Designing a nanobody against a fungal DUF1748-domain protein

This site posed an awkward chemical problem: arginines cluster at one end, acidic residues line a helix beside them, and a small greasy strip lies close by. A binder had to satisfy positive charge, negative charge and hydrophobic surface within one footprint. The target was a DUF1748-domain-containing protein from Fungi, and the binder was a nanobody, which reaches its target through three loops, CDR1, CDR2 and CDR3.

Every structure and every outcome described here was computed, and nothing was measured at the bench.

Target sequence: MEFALLAISLLRPYGMLGRIVHYAVDAVLVSATLAGIRRSTGISFNTEEIKSEDMRKYTQKYLDLGEFIVDQSVAFMGTSNYFKRSRD
Starting nanobody: QVQLQESGGGLVQAGGSLRLSCTASGRTSILGVEGWFRQAPGKDREFVAAISYYGFRTDNAGSVKGRFTISRDNAKNTVYLQMNSLKPEDTAVYYCAADHFFGSRSGYDYDYWGQGTQVTVSS

The predicted pose of the binder on its target:
Amino acid sequence: MEFALLAISLLRPYGMLGRIVHYAVDAVLVSATLAGIRRSTGISFNTEEIKSEDMRKYTQKYLDLGEFIVDQSVAFMGTSNYFKRSRD
Amino acid sequence: QVQLQESGGGLVQAGGSLRLSCTASGRTSILGVEGWFRQAPGKDREFVAAISYYGFRTDNAGSVKGRFTISRDNAKNTVYLQMNSLKPEDTAVYYCAADHFFGSRSGYDYDYWGQGTQVTVSS
């Protein structure tokens, strides 16, 4: 009983840290997915409808994170023998 | 699919300034980078500067760092190259170019090119 309560107490802070990291990873993946959708379909979030200049810039910076992730992923894949340029 | 139009070239005295403009049209949403290259007579085309889709990341060639600034007006879909402290060796045809991914600086990797605008710097 006492060891189980101690183990639960010790795991609580790590669980909260894990959830924060998980949400951060999810946010990055969402941004990268939006970048991929934009580049493949031309459909993107219309940041020009955001009236606040500050909010517009912050939104664009978040979306630029996804663009950066895609750019770095392509650069890395280009250095690997396991990936090739498709013929289309 | 994407058309690029340069403007703003001309003759300027050494030490002077010019601002080049590049307006993109067509399916511009597929682009990840826009930038500038230049080619002097008898030389290979060389990279000058590039800017990311949203305008927050930029890159400049070492030879123009501190003198040239690339910027973007999102509302006008236009990329600018502000060229300050011009030198006679900056004389070249300047090309606007665009591509799908930011970070490539290889000479002819970019998929879309403008016709070029002449910049002449006299001493």

Residues were numbered sequentially along each chain, not by an antibody scheme. "The parent sequence" means the best design so far; each new design was built on it and compared with it.

1. Introduced into the parent sequence, Y53E + Y54K + F56Y produced a predicted loss in binding to the target. All three sit in the binder's CDR2. Y53 had rested on the target's R38, Y54 had covered Q60, L63, D64 and E67, and F56 had lain against Q60, K61 and D64. The model could not place the new side chains reliably. Lysine's charge should suit D64 and E67, so charge alone does not explain the result, and the three effects cannot be separated. The parent sequence stayed as it was.

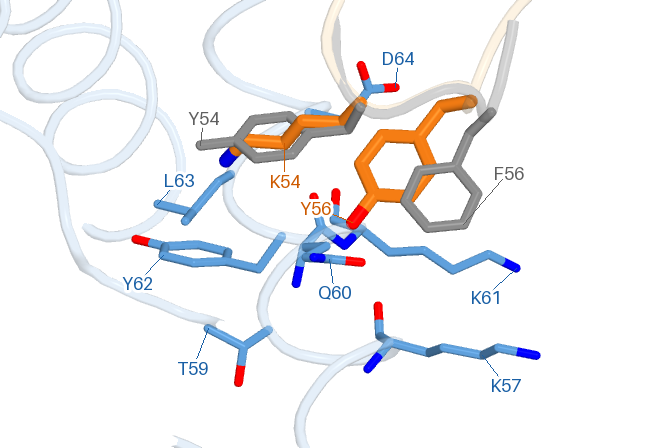
Y54K and F56Y, laid onto the earlier design's pose, with the old side chains in gray, the new ones in orange and target residues including Q60, L63 and D64 in blue. Each close-up shows one of several predicted models, with close polar atoms joined by dashes; the text goes by what most predictions agree on, which may be fewer bonds.

2. Mutant T28D + S52Q + F56Y; predicted target binding diminished. T28, in CDR1, had only brushed the target's R38, and S52, in CDR2, had only grazed D64. F56 held the larger contact, against Q60, K61 and D64. One inference is that tyrosine's added hydroxyl fitted poorly where the plain ring had packed, but its two companions leave that open. The parent sequence was kept.

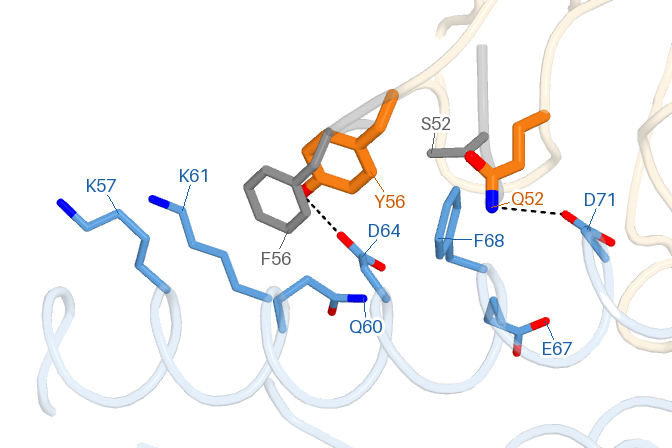
F56Y and S52Q in CDR2, near target residues Q60, K61 and D64.

3. The complex formed by the target and the binder bearing Y54D was predicted to be looser than with the parent sequence. This was a single replacement, so the loss belongs to position 54. The tyrosine had spread over Q60, L63, D64 and E67 on the target helix. Aspartate gave up the aromatic ring and brought negative charge towards two acidic residues, a likely cause of repulsion. The design was not carried forward.

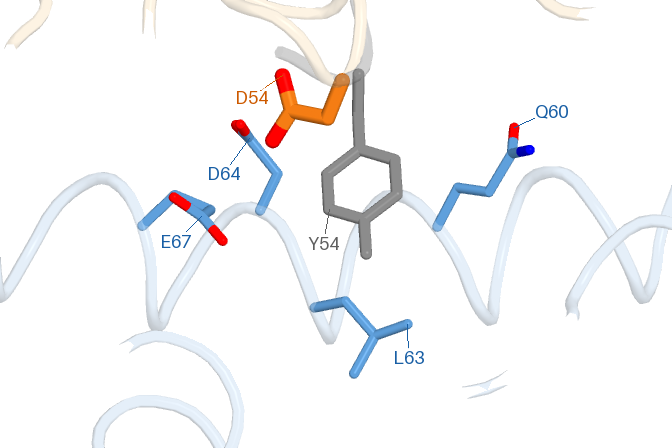
Y54D, laid onto the earlier design's pose, facing target residues Q60, L63, D64 and E67.

4. According to the structural model, L31D + Y54L decreased binding to the target. L31, in CDR1, had bonded to the target's R38 through its backbone, while Y54 made its broad contact on the helix. Leucine is greasy but has no ring and no polar group, which may suit the mixed surface around D64 and E67 less well. The share owed to L31D is unknown, and the parent sequence remained.

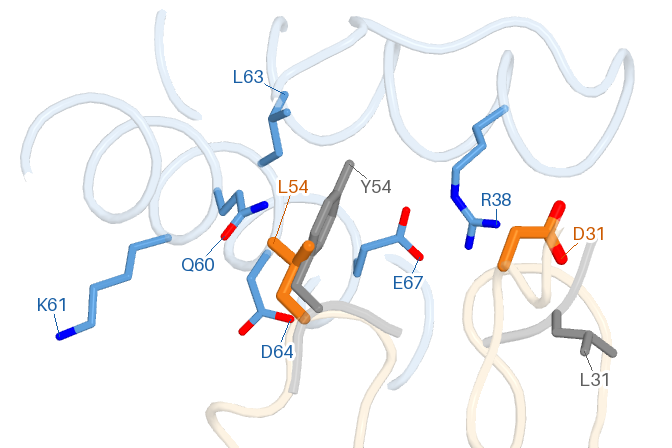
Y54L and L31D, laid onto the earlier design's pose, near target residues R38, L63, D64 and E67.

5. If Y53E + H100W + F101Y was made, binding to the target was likely to be poorer. H100 and F101 belong to CDR3: the first had made a backbone hydrogen bond to the target's R39, and the second had packed on V70 and V74. Tyrosine would bring a polar hydroxyl to that greasy pair, a plausible cost. Glutamate at 53 should attract R38, so its part is unclear. Nothing was carried forward.

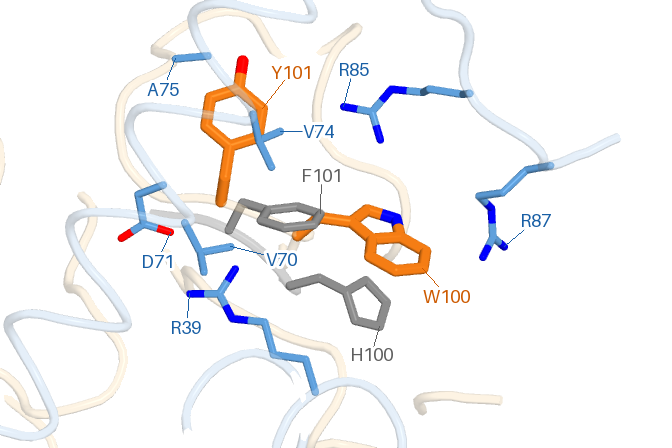
F101Y and H100W in CDR3, near target residues R39, V70 and V74.

6. Entry — S29F + Y53L, binder against the target: a predicted regression from the parent sequence. S29, in CDR1, had made a backbone hydrogen bond to R38 and touched G42, while Y53 lay on R38. The phenylalanine is far bulkier than serine, and leucine removes the ring beside the arginine. Either change could have hurt, and the model offered no dependable new contacts to decide between them. The parent sequence stood.

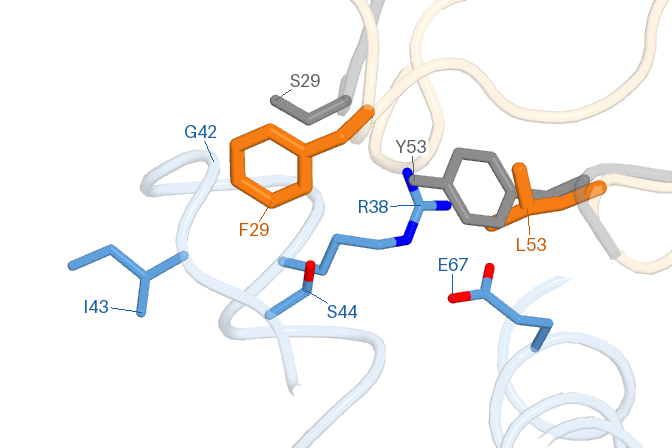
S29F and Y53L, laid onto the earlier design's pose, near target residues R38 and G42.

7. Introduced into the parent sequence, S29G + I30T + Y53W produced a predicted gain in binding to the target. G29 kept the backbone hydrogen bond to R38 but lost the touch on G42. T30, which replaced an isoleucine that had only grazed the arginines, now packed on R39. W53 still lay on R38, where its large aromatic surface may suit the positive charge. The gain belongs to the trio, and all three replacements became part of the parent sequence.

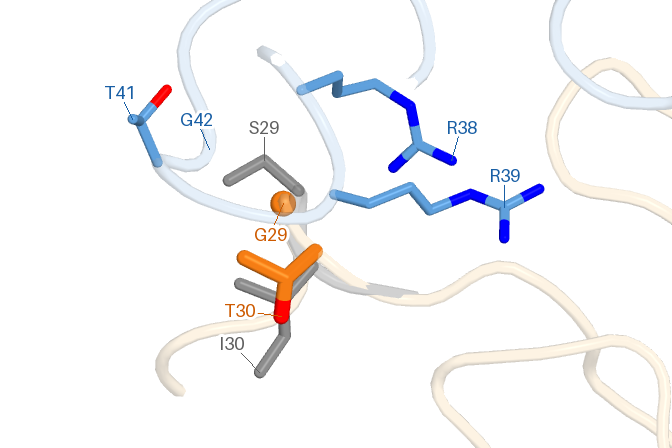
S29G and I30T in CDR1, beside target residues R38, R39 and G42.

8. Mutant G29P; predicted target binding diminished, and by a large margin. G29 had no side chain to lose; its contribution was the backbone hydrogen bond to R38. Proline stiffens the chain and changes its backbone chemistry, which probably upset that bond. Glycine stayed at position 29.

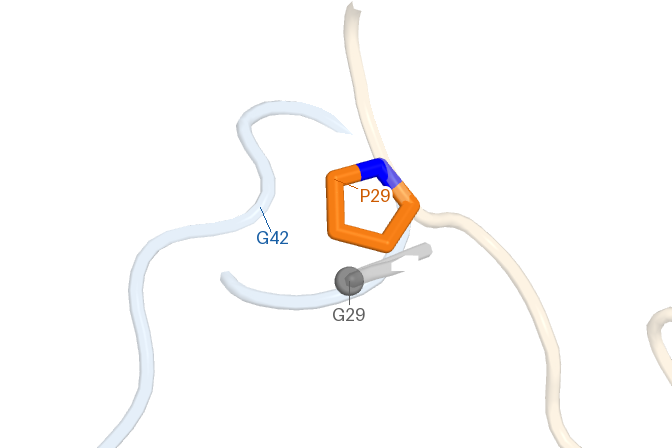
G29P in CDR1, near target residue G42.

9. The complex formed by the target and the binder bearing G29A + L31F + F101L was predicted to be much looser than with the parent sequence. Two replacements fell in the CDR1 stretch that bonded to R38 through its backbone. The third swapped the ring against V70 and V74 for a smaller, non-aromatic side chain. Lost surface at 101 is a reasonable inference, but the damage cannot be divided among the three. The parent sequence was unchanged.

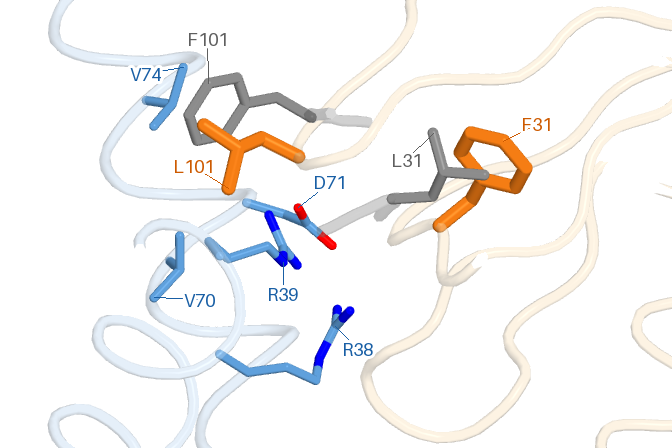
F101L and L31F, laid onto the earlier design's pose, near target residues R38, V70 and V74.

10. According to the structural model, W53L + F56G strongly decreased binding to the target. Both replacements stripped aromatic rings from CDR2: W53 had lain on R38, and F56 against Q60, K61 and D64. Glycine leaves nothing to fill F56's place, so lost packing is the likely reason, though neither replacement was tested alone. Both rings were retained.

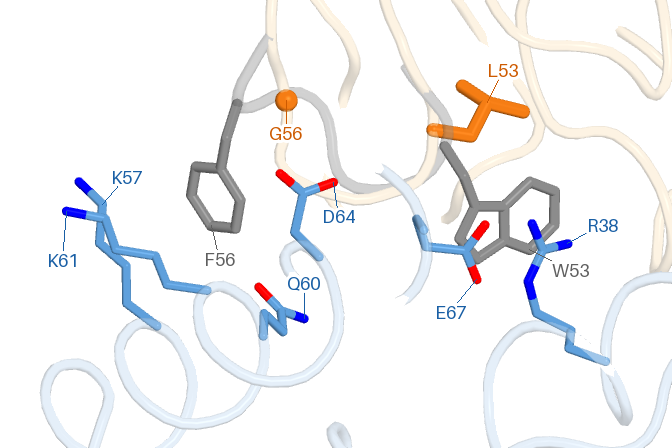
F56G and W53L, laid onto the earlier design's pose, near target residues R38, Q60, K61 and D64.

11. If G32A + G107R was made, binding to the target was likely to be better. G32, in CDR1, had skimmed R38 and R39; A32 did the same and also reached D71 lightly. At 107, in CDR3, neither glycine nor arginine held a steady contact with the target. The small methyl group may have helped, but the contacts do not settle which replacement mattered. Both joined the parent sequence.

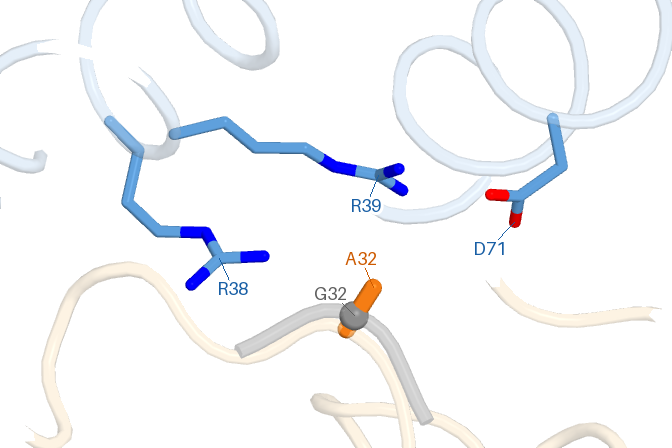
G32A in CDR1, near target residues R38, R39 and D71.

12. Entry — G29F + Y54I, binder against the target: a large predicted regression from the parent sequence. G29 had supplied its backbone bond to R38, and Y54 its wide contact with the helix. Isoleucine, like the leucine tried earlier, has neither ring nor hydroxyl to offer Q60, L63, D64 and E67. Phenylalanine at 29 may have added to the harm. The parent sequence held.

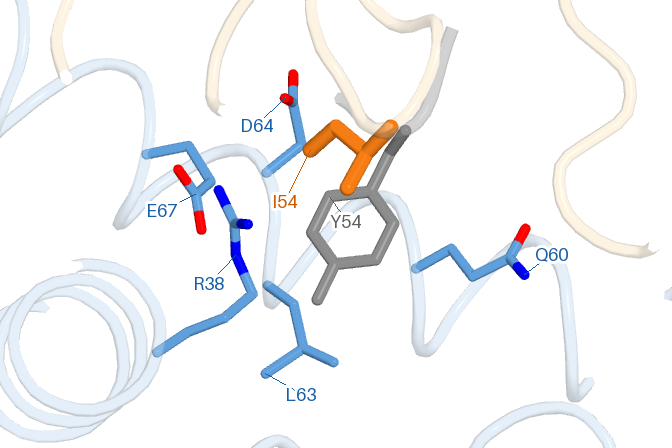
Y54I, laid onto the earlier design's pose, near target residues Q60, L63, D64 and E67.

13. Introduced into the parent sequence, R57G produced a large predicted loss in binding to the target. R57, in CDR2, had formed salt bridges with D64 and D71 and packed on F68, despite sitting close to the like-charged R39. Glycine removed the charge and the side chain together, and the loss of those salt bridges is the likeliest reason. Since this was the only replacement, the effect is its own. R57 stayed.

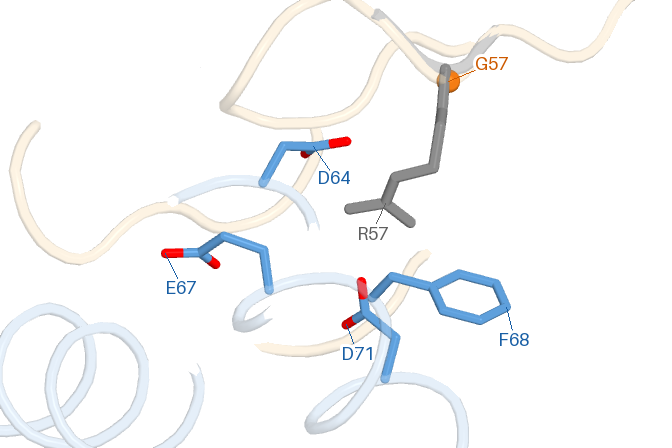
R57G, laid onto the earlier design's pose, near target residues D64, F68 and D71.

14. Mutant G29P + H100L; predicted target binding greatly diminished. H100 had bonded to the target's R39 through its backbone, as G29 had to R38. Proline at 29 had already brought a large loss by itself, so this result says little about leucine at 100. The parent sequence was kept.

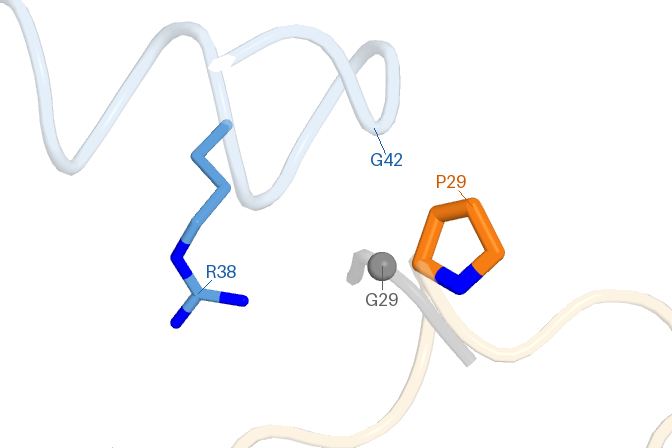
G29P, laid onto the earlier design's pose, near target residues R38 and G42.

15. The complex formed by the target and the binder bearing G29A + Y54L + F101W was predicted to be much looser than with the parent sequence. Here F101 had packed on V74. Tryptophan keeps an aromatic ring but is larger, and may not have fitted, while leucine at 54 again gave up the tyrosine's ring and hydroxyl. The three effects remain tangled, and none was adopted.

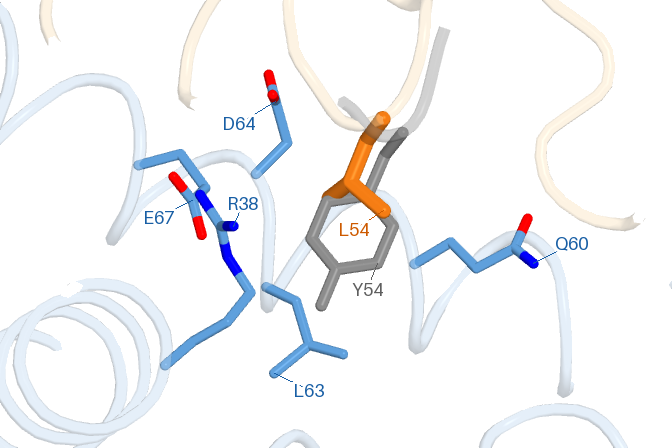
Y54L in CDR2, near target residues Q60, L63, D64 and E67.

16. According to the structural model, L31T increased binding to the target. The backbone hydrogen bond to R38 was there before and after, so the listed contacts do not explain the gain. A smaller, more polar side chain may simply suit this spot beside an arginine. The replacement was made alone, so the credit is its own, and T31 entered the parent sequence.

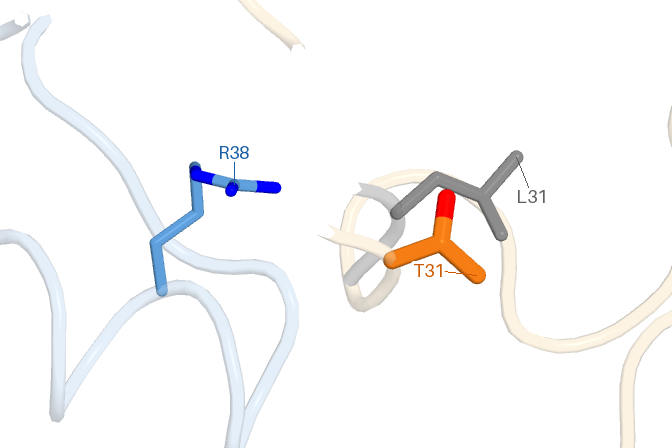
L31T in CDR1, beside target residue R38.

17. If D99E + D109E + D111Y was made, binding to the target was likely to be poorer. All three sit in CDR3. D99 and D109 had lightly touched the target's R85, and both glutamates lost that touch. D111 had formed a salt bridge with R87, while Y111 only brushed it. Losing a negative charge opposite an arginine is the likeliest cause, though the set was tested together. The aspartates stayed.

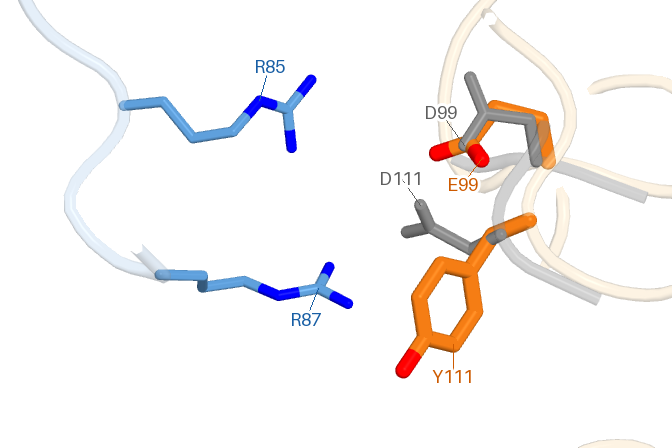
D111Y and D99E in CDR3, near target residues R85 and R87.

The best design overall was therefore the parent sequence left by L31T. It carried S29G, I30T, L31T, G32A, Y53W and G107R, and was predicted to bind far better than the starting nanobody, with moderate confidence in its modelled interface.

Final nanobody: QVQLQESGGGLVQAGGSLRLSCTASGRTGTTAVEGWFRQAPGKDREFVAAISWYGFRTDNAGSVKGRFTISRDNAKNTVYLQMNSLKPEDTAVYYCAADHFFGSRSRYDYDYWGQGTQVTVSS

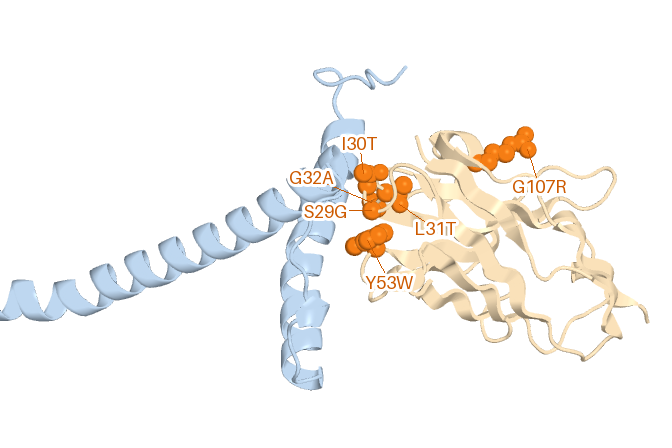
The whole final complex, with the target in pale blue, the binder in pale orange and the side chains that differ from the start as orange spheres.

What, then, did this target want from a binder? The predictions favored keeping R57, whose positive charge answered D64 and D71; removing it alone was costly. They favored tyrosine at 54, since aspartate alone lost ground, and lysine, leucine and isoleucine did so in company. At 29 they favored glycine and warned against proline; alanine and phenylalanine also appeared only in losing sets, while the original serine was workable. Threonine at 31 helped by itself.

Other lessons are softer. An aromatic residue at 53, by R38, and phenylalanine at 56 and 101 look worth keeping, but their substitutes were always tested in groups. The same caution applies to H100 and to D111, the acidic partner of R87. On these predictions, a binder should avoid negative charge near D64 and E67, and avoid disturbing the CDR1 backbone that meets R38.